Editing a minibinder against Nocardia RNA polymerase subunit beta

The target is the beta subunit of DNA-directed RNA polymerase from Nocardia, possibly a single domain of it. Its site spans helices, strands and loops, and mixes arginines with other polar and nonpolar side chains.

Target sequence: MTSVAAEAQHPSSAAGPSALHTHCEFYRAHGIDARVQVDLGRLIVVANSRLAGLTMPAELATKVRNHLRARQIDLGPVISHPRSKRWTLLVTGNAPNDQVTCARLFRHQVALARSGTQIALPAPTEWHENLRYWVEPPTAPLPSGAVVAQAILDCVAPARQQ

Starting minibinder, 84 residues: MSSDFIQELKEALKNGKSPEDIASFLRAFAKEHDDDDVFELADELANADEASGPDLAEYIKSMMKSWEYDDDDFESLIRRIRRR

The two are predicted to dock like this:
Amino acid sequence: MTSVAAEAQHPSSAAGPSALHTHCEFYRAHGIDARVQVDLGRLIVVANSRLAGLTMPAELATKVRNHLRARQIDLGPVISHPRSKRWTLLVTGNAPNDQVTCARLFRHQVALARSGTQIALPAPTEWHENLRYWVEPPTAPLPSGAVVAQAILDCVAPARQQ
Amino acid sequence: MSSDFIQELKEALKNGKSPEDIASFLRAFAKEHDDDDVFELADELANADEASGPDLAEYIKSMMKSWEYDDDDFESLIRRIRRR
């Protein structure tokens, strides 16, 4: 039987500057070039030629994960945004970013975080409900953005995915 | 109607507001409501070169509506955008 959370709350568990910097170093050690946004108390990574993000409804992301797993390809790091029920899939920065492809993705509520776009990362001391958390760990290797983008387009195509 | 917010936002974008300007108003709104999801929406929009104004306005409304913001909140945001 758990005794209660009668202990003094740990409001100091709010992300302080040193806790954010420490976790920033953890992300960087695993290839995610995280930055601290001190003004907002957040951790971000800025998309670039090595890393991008594909944000979509969680149901679609699950289909994409299953589609890729059937082809022996695992997703890399995956962030959940529980309030919007969306996942951000971190990928290498080679996803097609031409206007036609981005428009196709956007019609299915898929947003590509292209070079210069900030991607919010889970912070290790956040405990507020509905905050970001990892569905797939940040230590997973990044899959090809081109492969994942194509998998998304295949999953949203009419039946006969073959 | 829901088209009032979308139309006002489209007009703002035509009349000199950039997606980054809209993102700035969304960040202020997010801080006022202590809502990290609106912050994330603002970050998403700040570099939205390829989203057209019409699609951007509809996207913003759809996401905020999914977080249960209502017409009063939308009207408040539009007033802030107009006021500068």

All structures and binding effects described here are inferred by computation, not observed in experiments.

At the start, the binder's D35 and D37 form salt bridges with target R83, its E40 with target R132, and its D43 with target R42. Binder F39 rests on target L40, while Y59, M63 and W67 in the binder's helix 4 lie against the target's F106, R86, R83 and S84.

Trial 1 is E50→Q + D55→N + Y59→H. Binder loop residue E50 rests on target Q99. In helix 4, D55 grazes target F106, while Y59 lies against that ring and hydrogen-bonds to target R86. Introducing these edits is predicted to lower binding, so the starting design stays. The variant cannot be placed reliably on the target. Lost negative charge or a smaller ring at position 59 could be responsible, but the edits are not separated.

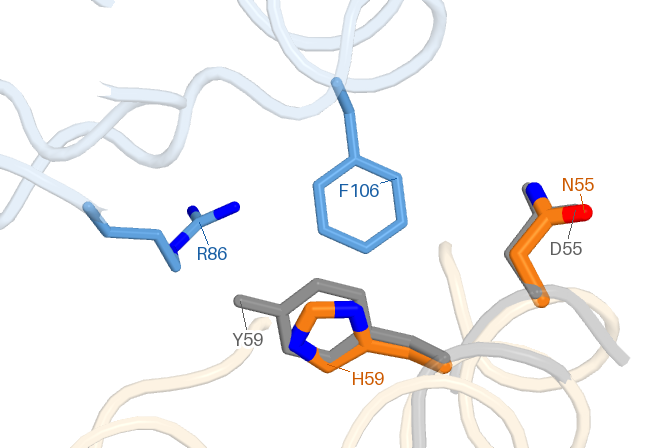
Y59→H and D55→N are laid onto the earlier design's pose near target R86 and F106, with old side chains gray, new ones orange and target residues blue. In every panel, a dashed line is a polar contact in that particular model; the text follows the consensus of the predictions, so the two can differ.

Trial 2 is D35→W, at the binder loop aspartate that pairs with target R83. Introduce it and what you get is a predicted decline in binding, and the edit is dropped. No dependable pose emerges. Tryptophan is bulky and uncharged, so losing the salt bridge is a plausible cause.

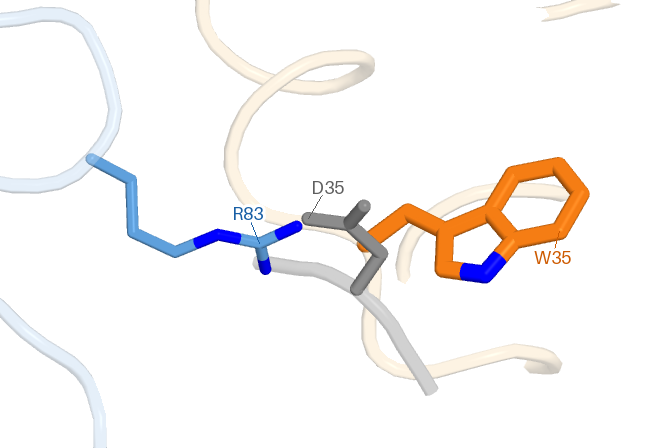
D35→W is shown with target R83.

Trial 3 is D35→W + D36→I. Binder D35 pairs with target R83, and D36, in helix 3, only brushes target R132. The computed annotation for the pair is affinity-reducing, and neither edit is kept. The pose is again uncertain. Making the neighbor hydrophobic does not rescue the tryptophan, as might be expected beside arginines.

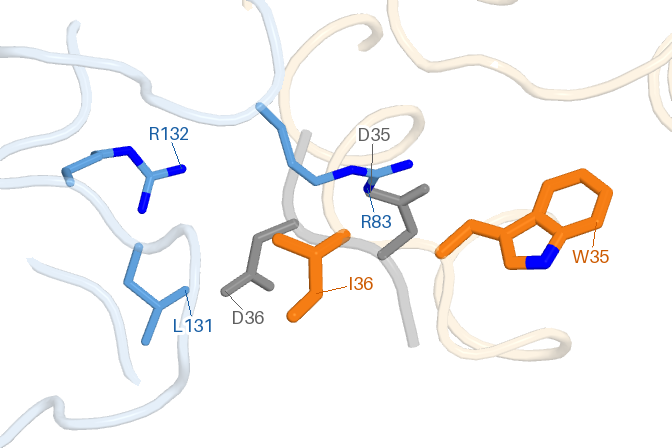
D36→I and D35→W are laid onto the earlier design's pose near target R83, L131 and R132.

Trial 4 is E44→I, in the binder's helix 3, where the glutamate makes marginal contact with target T55 and A111. Grafting it onto the best design so far improves its modelled grip, and it is carried forward. I44 settles against target F106 and A111. Elsewhere, binder D49 gains packing and a hydrogen bond with target Q99, binder S66 meets target S84, and binder Y59 loses its hydrogen bond to target R86. A branched hydrocarbon probably suits the phenylalanine and alanine better than a carboxylate, which is costly to remove from water.

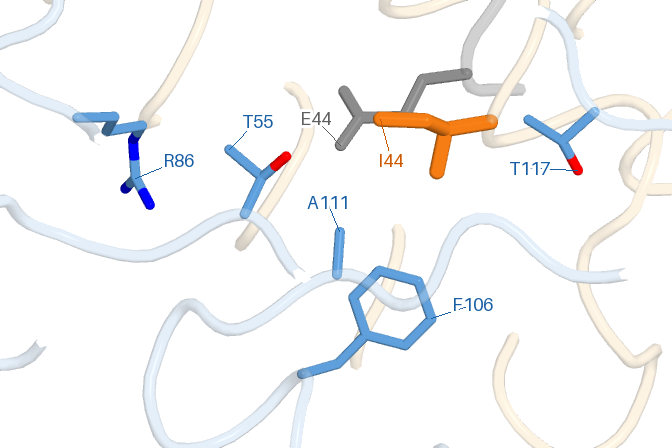
E44→I is shown with target T55, R86, F106, A111 and T117.

Trial 5 is S66→N + W67→L, in the binder's helix 4. S66 touches target S84, and W67 lies against target R83 and S84. The pair leaves the design a stronger binder in the prediction, and both edits are kept. N66 hydrogen-bonds to the backbone of target S84 and contacts both S84 and K85. L67 keeps the tryptophan's packing partners, and its backbone now hydrogen-bonds to target R83. Farther away, binder A48 meets target F106 and binder E50 meets target Q99 and C102, while I44 lets go of target F106 and D49 of target Q99. The new hydrogen bonds may explain the gain, though neither edit can be credited alone.

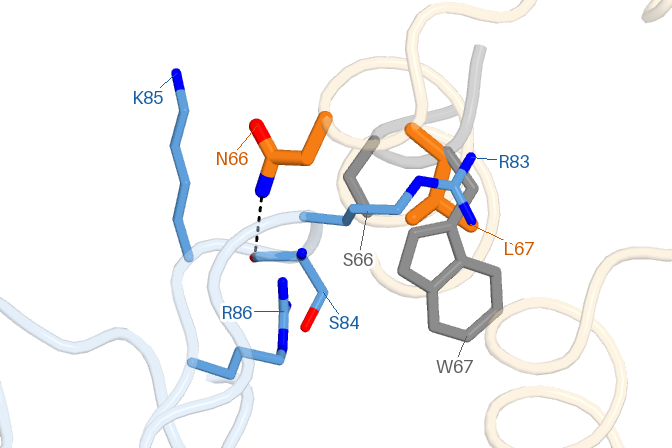
S66→N and W67→L are shown with target R83, S84, K85 and R86.

Trial 6 is D35→E + E50→D + S62→L. Binder D35 pairs with target R83, and E50 pairs with target R114 while touching the target's Q99, C102 and A103. S62, in helix 4, hydrogen-bonds to target Q109. Binding-wise, the variant is predicted to be severely impaired, and it is set aside. It has no trustworthy pose. Charge is conserved, so the altered reach of the acids or the loss of the serine hydroxyl may matter.

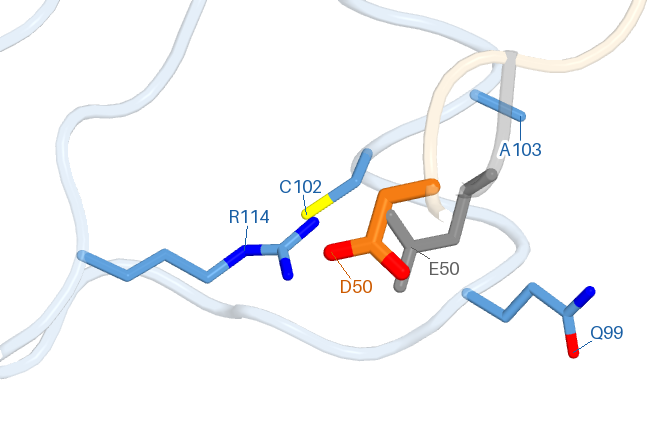
E50→D is laid onto the earlier design's pose near target Q99, C102, A103 and R114.

Trial 7 is D49→Q + E50→G + P54→S. Binder D49, in the loop, and P54, in helix 4, have no lasting target contact, whereas E50 has its salt bridge to target R114 and its packing on target Q99, C102 and A103. Introducing the three edits is expected to raise binding, and they join the best design so far. Q49 now lies against target R114, G50 only skims target Q99 and A103, and S54 makes no steady contact. Binder I44 regains target F106, while binder D37 loses its packing against target R83. A more flexible loop may seat the binder well enough to outweigh the lost salt bridge, but no single edit is isolated.

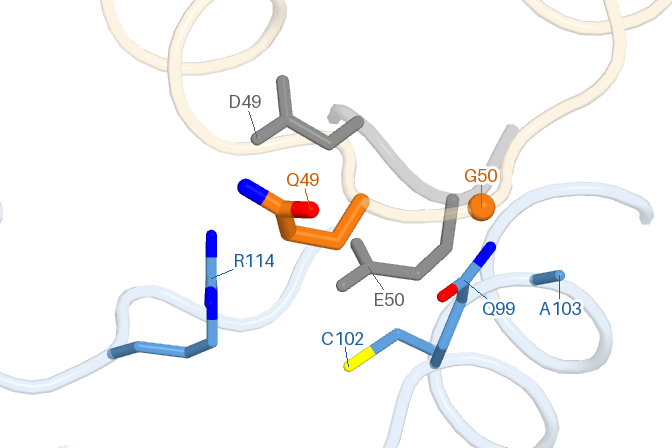
E50→G and D49→Q are shown with target Q99, C102, A103 and R114.

Trial 8 is D36→Q + D37→W + L67→Q. Binder D36 now forms salt bridges with target R42 and R132, and D37 with target R83 and R132. L67 sits against target R83 and S84, with its backbone bond to R83. Introduce this set and what you get is a steep decline in computed binding, so it is discarded. Q36 touches target L131, while W37 and Q67 hardly reach target R83. Binder E40 loses target R132, binder I44 loses target A111, and binder R27 comes close to the like-charged target R42. The binder seems to shift once these contacts with the arginines are gone.

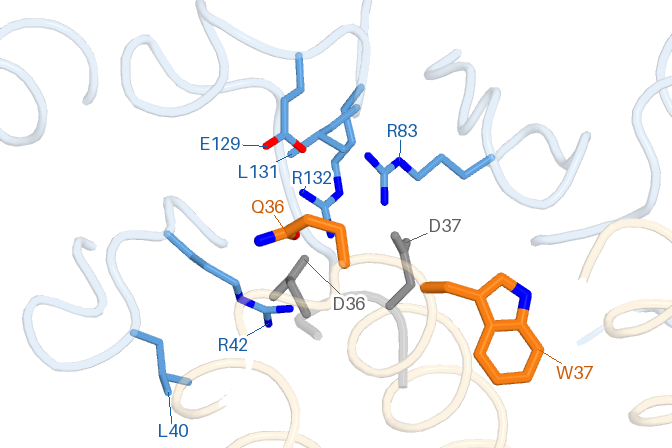
D36→Q and D37→W are shown with target L40, R42, R83, E129, L131 and R132.

Trial 9 is E40→D, shortening the binder's helix 3 acid that pairs with target R132. The predicted annotation is affinity-neutral, and E40 stays. D40 pairs with both target R42 and R132. The extra salt bridge brings no evident benefit, which suggests that either acid serves here.

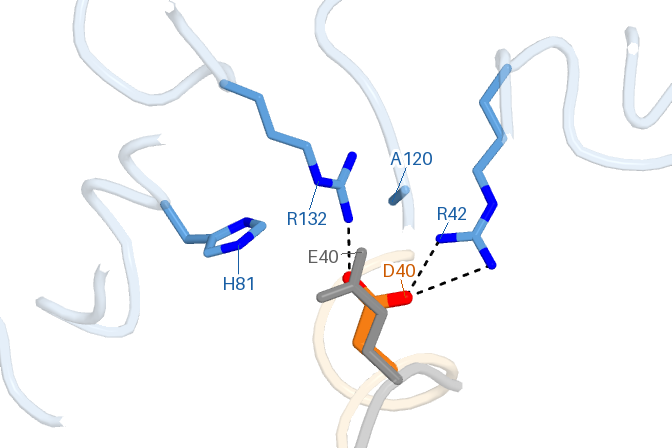
E40→D is shown with target R42, H81, A120 and R132.

Trial 10 is D35→G + D36→Q. Binder D35 pairs with target R83, and D36 with target R42 and R132. Grafting these edits onto the best design so far greatly loosens its predicted grip, and they are dropped. G35 has no stable contact, while Q36 hydrogen-bonds to the backbone of target L40 and touches target L131. The backbone bonds from binder N47 to target R114 and from binder L67 to target R83 disappear. Neutral residues probably cannot replace the attraction of these acids for the arginines.

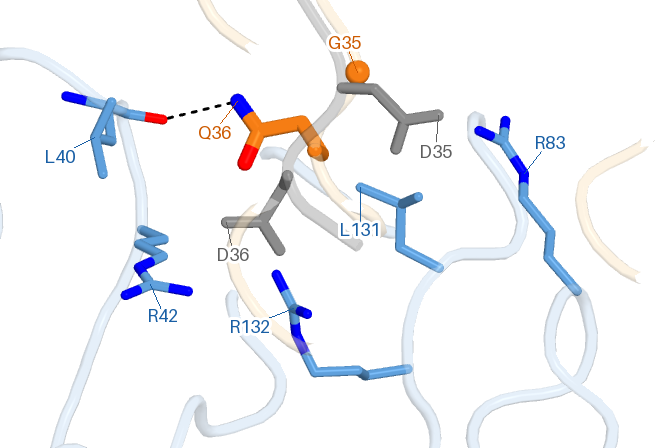
D36→Q and D35→G are shown with target L40, R42, R83, L131 and R132.

Trial 11 is D43→E, in the binder's helix 3, where the aspartate by now only grazes target Q118. The edit leaves the design an equally good binder as modelled, and it is not adopted. The longer E43 reaches the backbone of target Q118 with a hydrogen bond, which may merely replace one made with water.

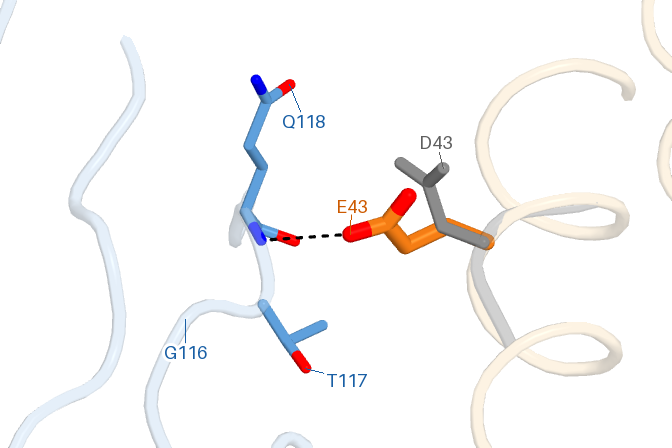
D43→E is shown with target G116, T117 and Q118.

Trial 12 is M1→G, at the binder's N-terminus, which has no persistent contact with the target. Binding-wise, the variant is computed to be unchanged, and M1 stays. Binder N47 gains packing against target T117, but G1 remains out of contact, which likely explains the indifference.

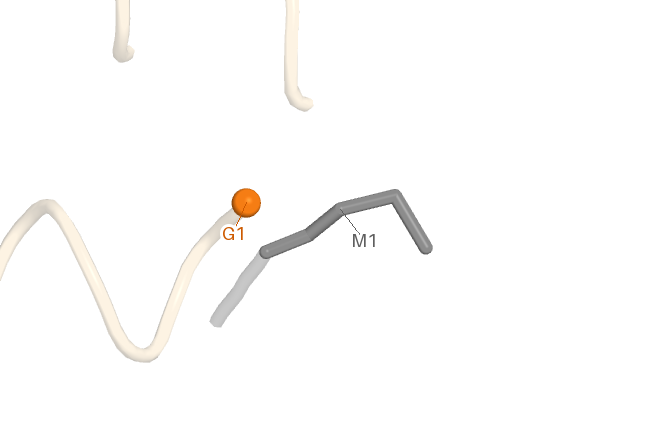
M1→G is shown with no target residue close enough to be drawn.

Trial 13 is Y59→R, at the binder's helix 4 tyrosine lying against target F106 and Q109. Introducing it is predicted to lower binding sharply, so Y59 stays. R59 touches the same residues and adds a hydrogen bond to the backbone of target Q109, while binder N66 loses target K85. The contacts do not account for so large a drop. An aromatic ring may fit target F106 better, and a positive charge may be unwelcome near target R86.

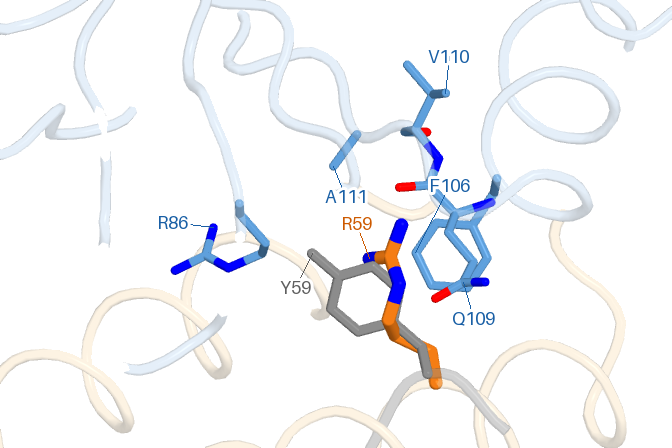
Y59→R is shown with target R86, F106, Q109, V110 and A111.

Trial 14 is I44→V + A51→E + Y59→R. Binder I44, loop residue A51 and Y59 all touch target F106, with I44 also on target A111 and Y59 on target Q109. Introduce them together and what you get is a large predicted decline in binding, and none is kept. No reliable pose is found. Y59→R is very costly by itself, so the effects of the other edits are unknown, though both plausibly reduce the nonpolar cover around target F106.

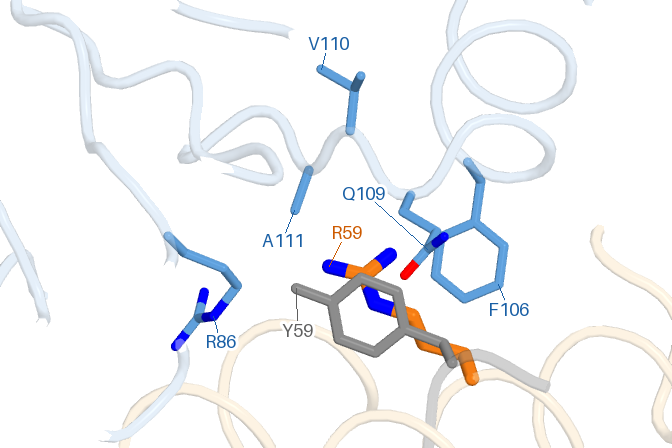
Y59→R from this combination is shown with target R86, F106, Q109, V110 and A111.

Trial 15 is D36→S + F39→M, in the binder's helix 3. D36 pairs with target R42 and R132, and F39 rests on target L40. The modelled annotation is affinity-neutral, and the best design so far stands. S36 hydrogen-bonds to target R132, and M39 takes over the contact with target L40. Methionine apparently offers enough nonpolar surface to stand in for the ring.

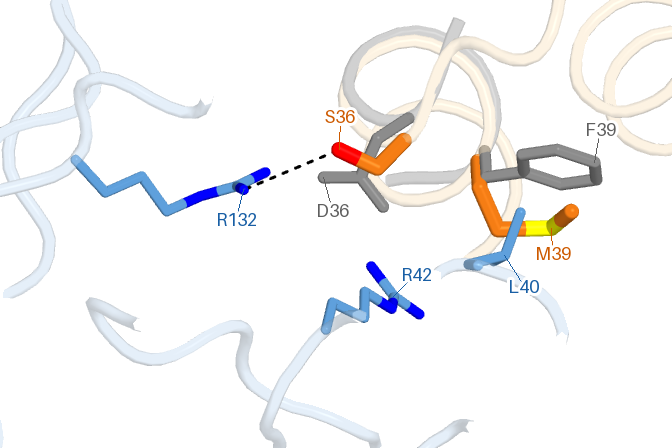
D36→S and F39→M are shown with target L40, R42 and R132.

Trial 16 is Q49→A, at the binder loop residue lying against target R114. Grafting it onto the best design so far leaves the expected grip unchanged, and Q49 is retained. A49 makes only glancing contact with target Q99, C102, A103 and R114, so the glutamine's packing probably contributes little.

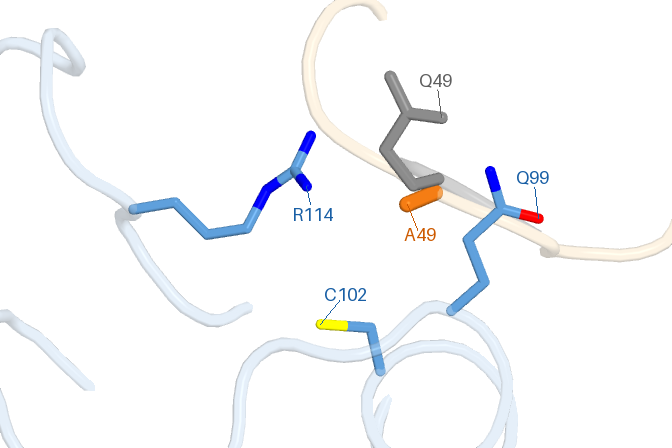
Q49→A is shown with target Q99, C102 and R114.

Trial 17 is D36→S alone, at the binder aspartate bridging target R42 and R132. The edit leaves the design an equally good binder by prediction, and it is not taken up. S36 scarcely reaches target L40, R42 and R132. These salt bridges seem dispensable, perhaps because binder D35, D37 and E40 still supply negative charge nearby.

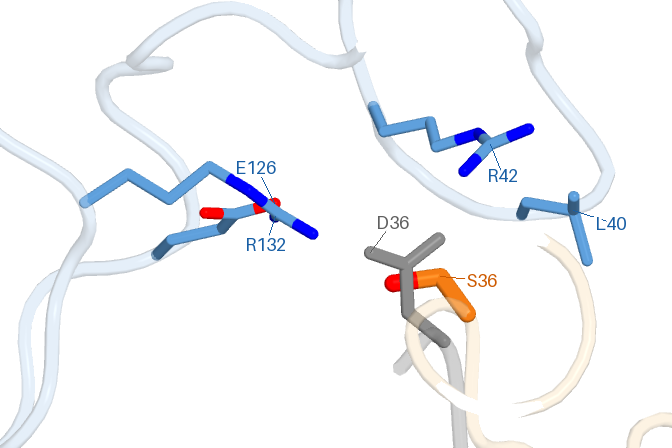
D36→S is shown with target L40, R42, E126 and R132.

Trial 18 is K10→E + D43→E. Binder K10, in helix 1, has no regular target contact, and D43 brushes target Q118. Binding-wise, the variant is predicted to be unchanged, and neither edit is kept. E10 stays out of contact and E43 only skims target T117 and Q118. Added negative charge seems to do little when it has no partner.

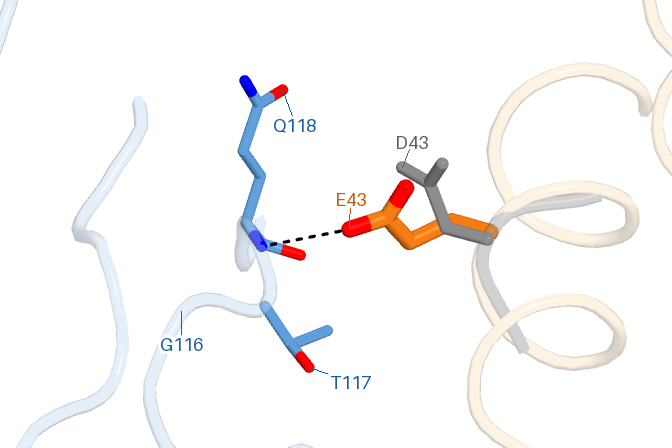
D43→E from this pair is shown with target G116, T117 and Q118.

The best design overall is the one from trial 7, carrying E44→I + D49→Q + E50→G + P54→S + S66→N + W67→L. It is predicted to bind far better than the start, and its interface is modelled with confidence.

Final sequence: MSSDFIQELKEALKNGKSPEDIASFLRAFAKEHDDDDVFELADILANAQGASGSDLAEYIKSMMKNLEYDDDDFESLIRRIRRR

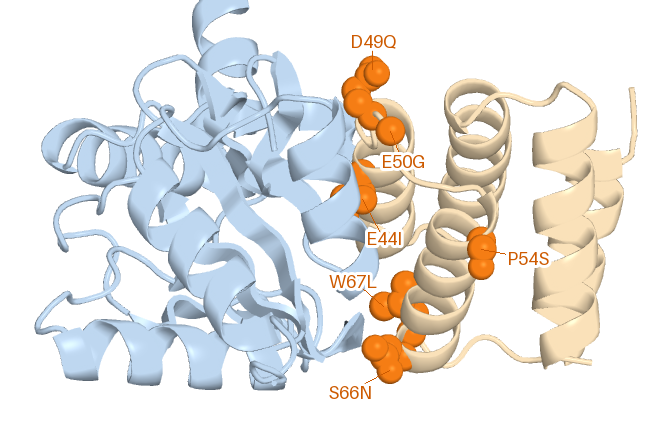
The whole final complex is shown with the target pale blue, the binder pale orange, and the side chains that differ from the start as orange spheres.

The predictions favor a binder that faces the target's R42, R83 and R132 with acids, supplied here by D35, D36, D37 and E40. Every variant that changes binder D35 fares worse, although only tryptophan is tested alone. Position 40 accepts either acid and position 36 tolerates serine, but removing these acids in pairs is disfavored. Beside them, binder position 39 covers target L40 with phenylalanine or, in the one combination tried, methionine.

Around target F106, the predictions favor nonpolar side chains: isoleucine over glutamate at binder position 44 and tyrosine over arginine at 59, with A48, A51 and L56 completing the cover. Charged residues at 44 and 59 are best avoided. At the rim, binder D55 pairs with target R107, and binder N47 hydrogen-bonds to target R114 and T117. Binder Q49, G50 and S54 are favored as a set, though alanine does as well at 49.

Against target R83, S84 and K85, the predictions favor binder N66 and L67 together, a hydrogen-bonding amide beside a medium-sized nonpolar side chain. The edits tried at binder positions 1, 10 and 43 make little predicted difference. Across the site, matching each side chain to the charged or nonpolar patch it faces appears to matter more than simply adding another hydrogen bond or salt bridge.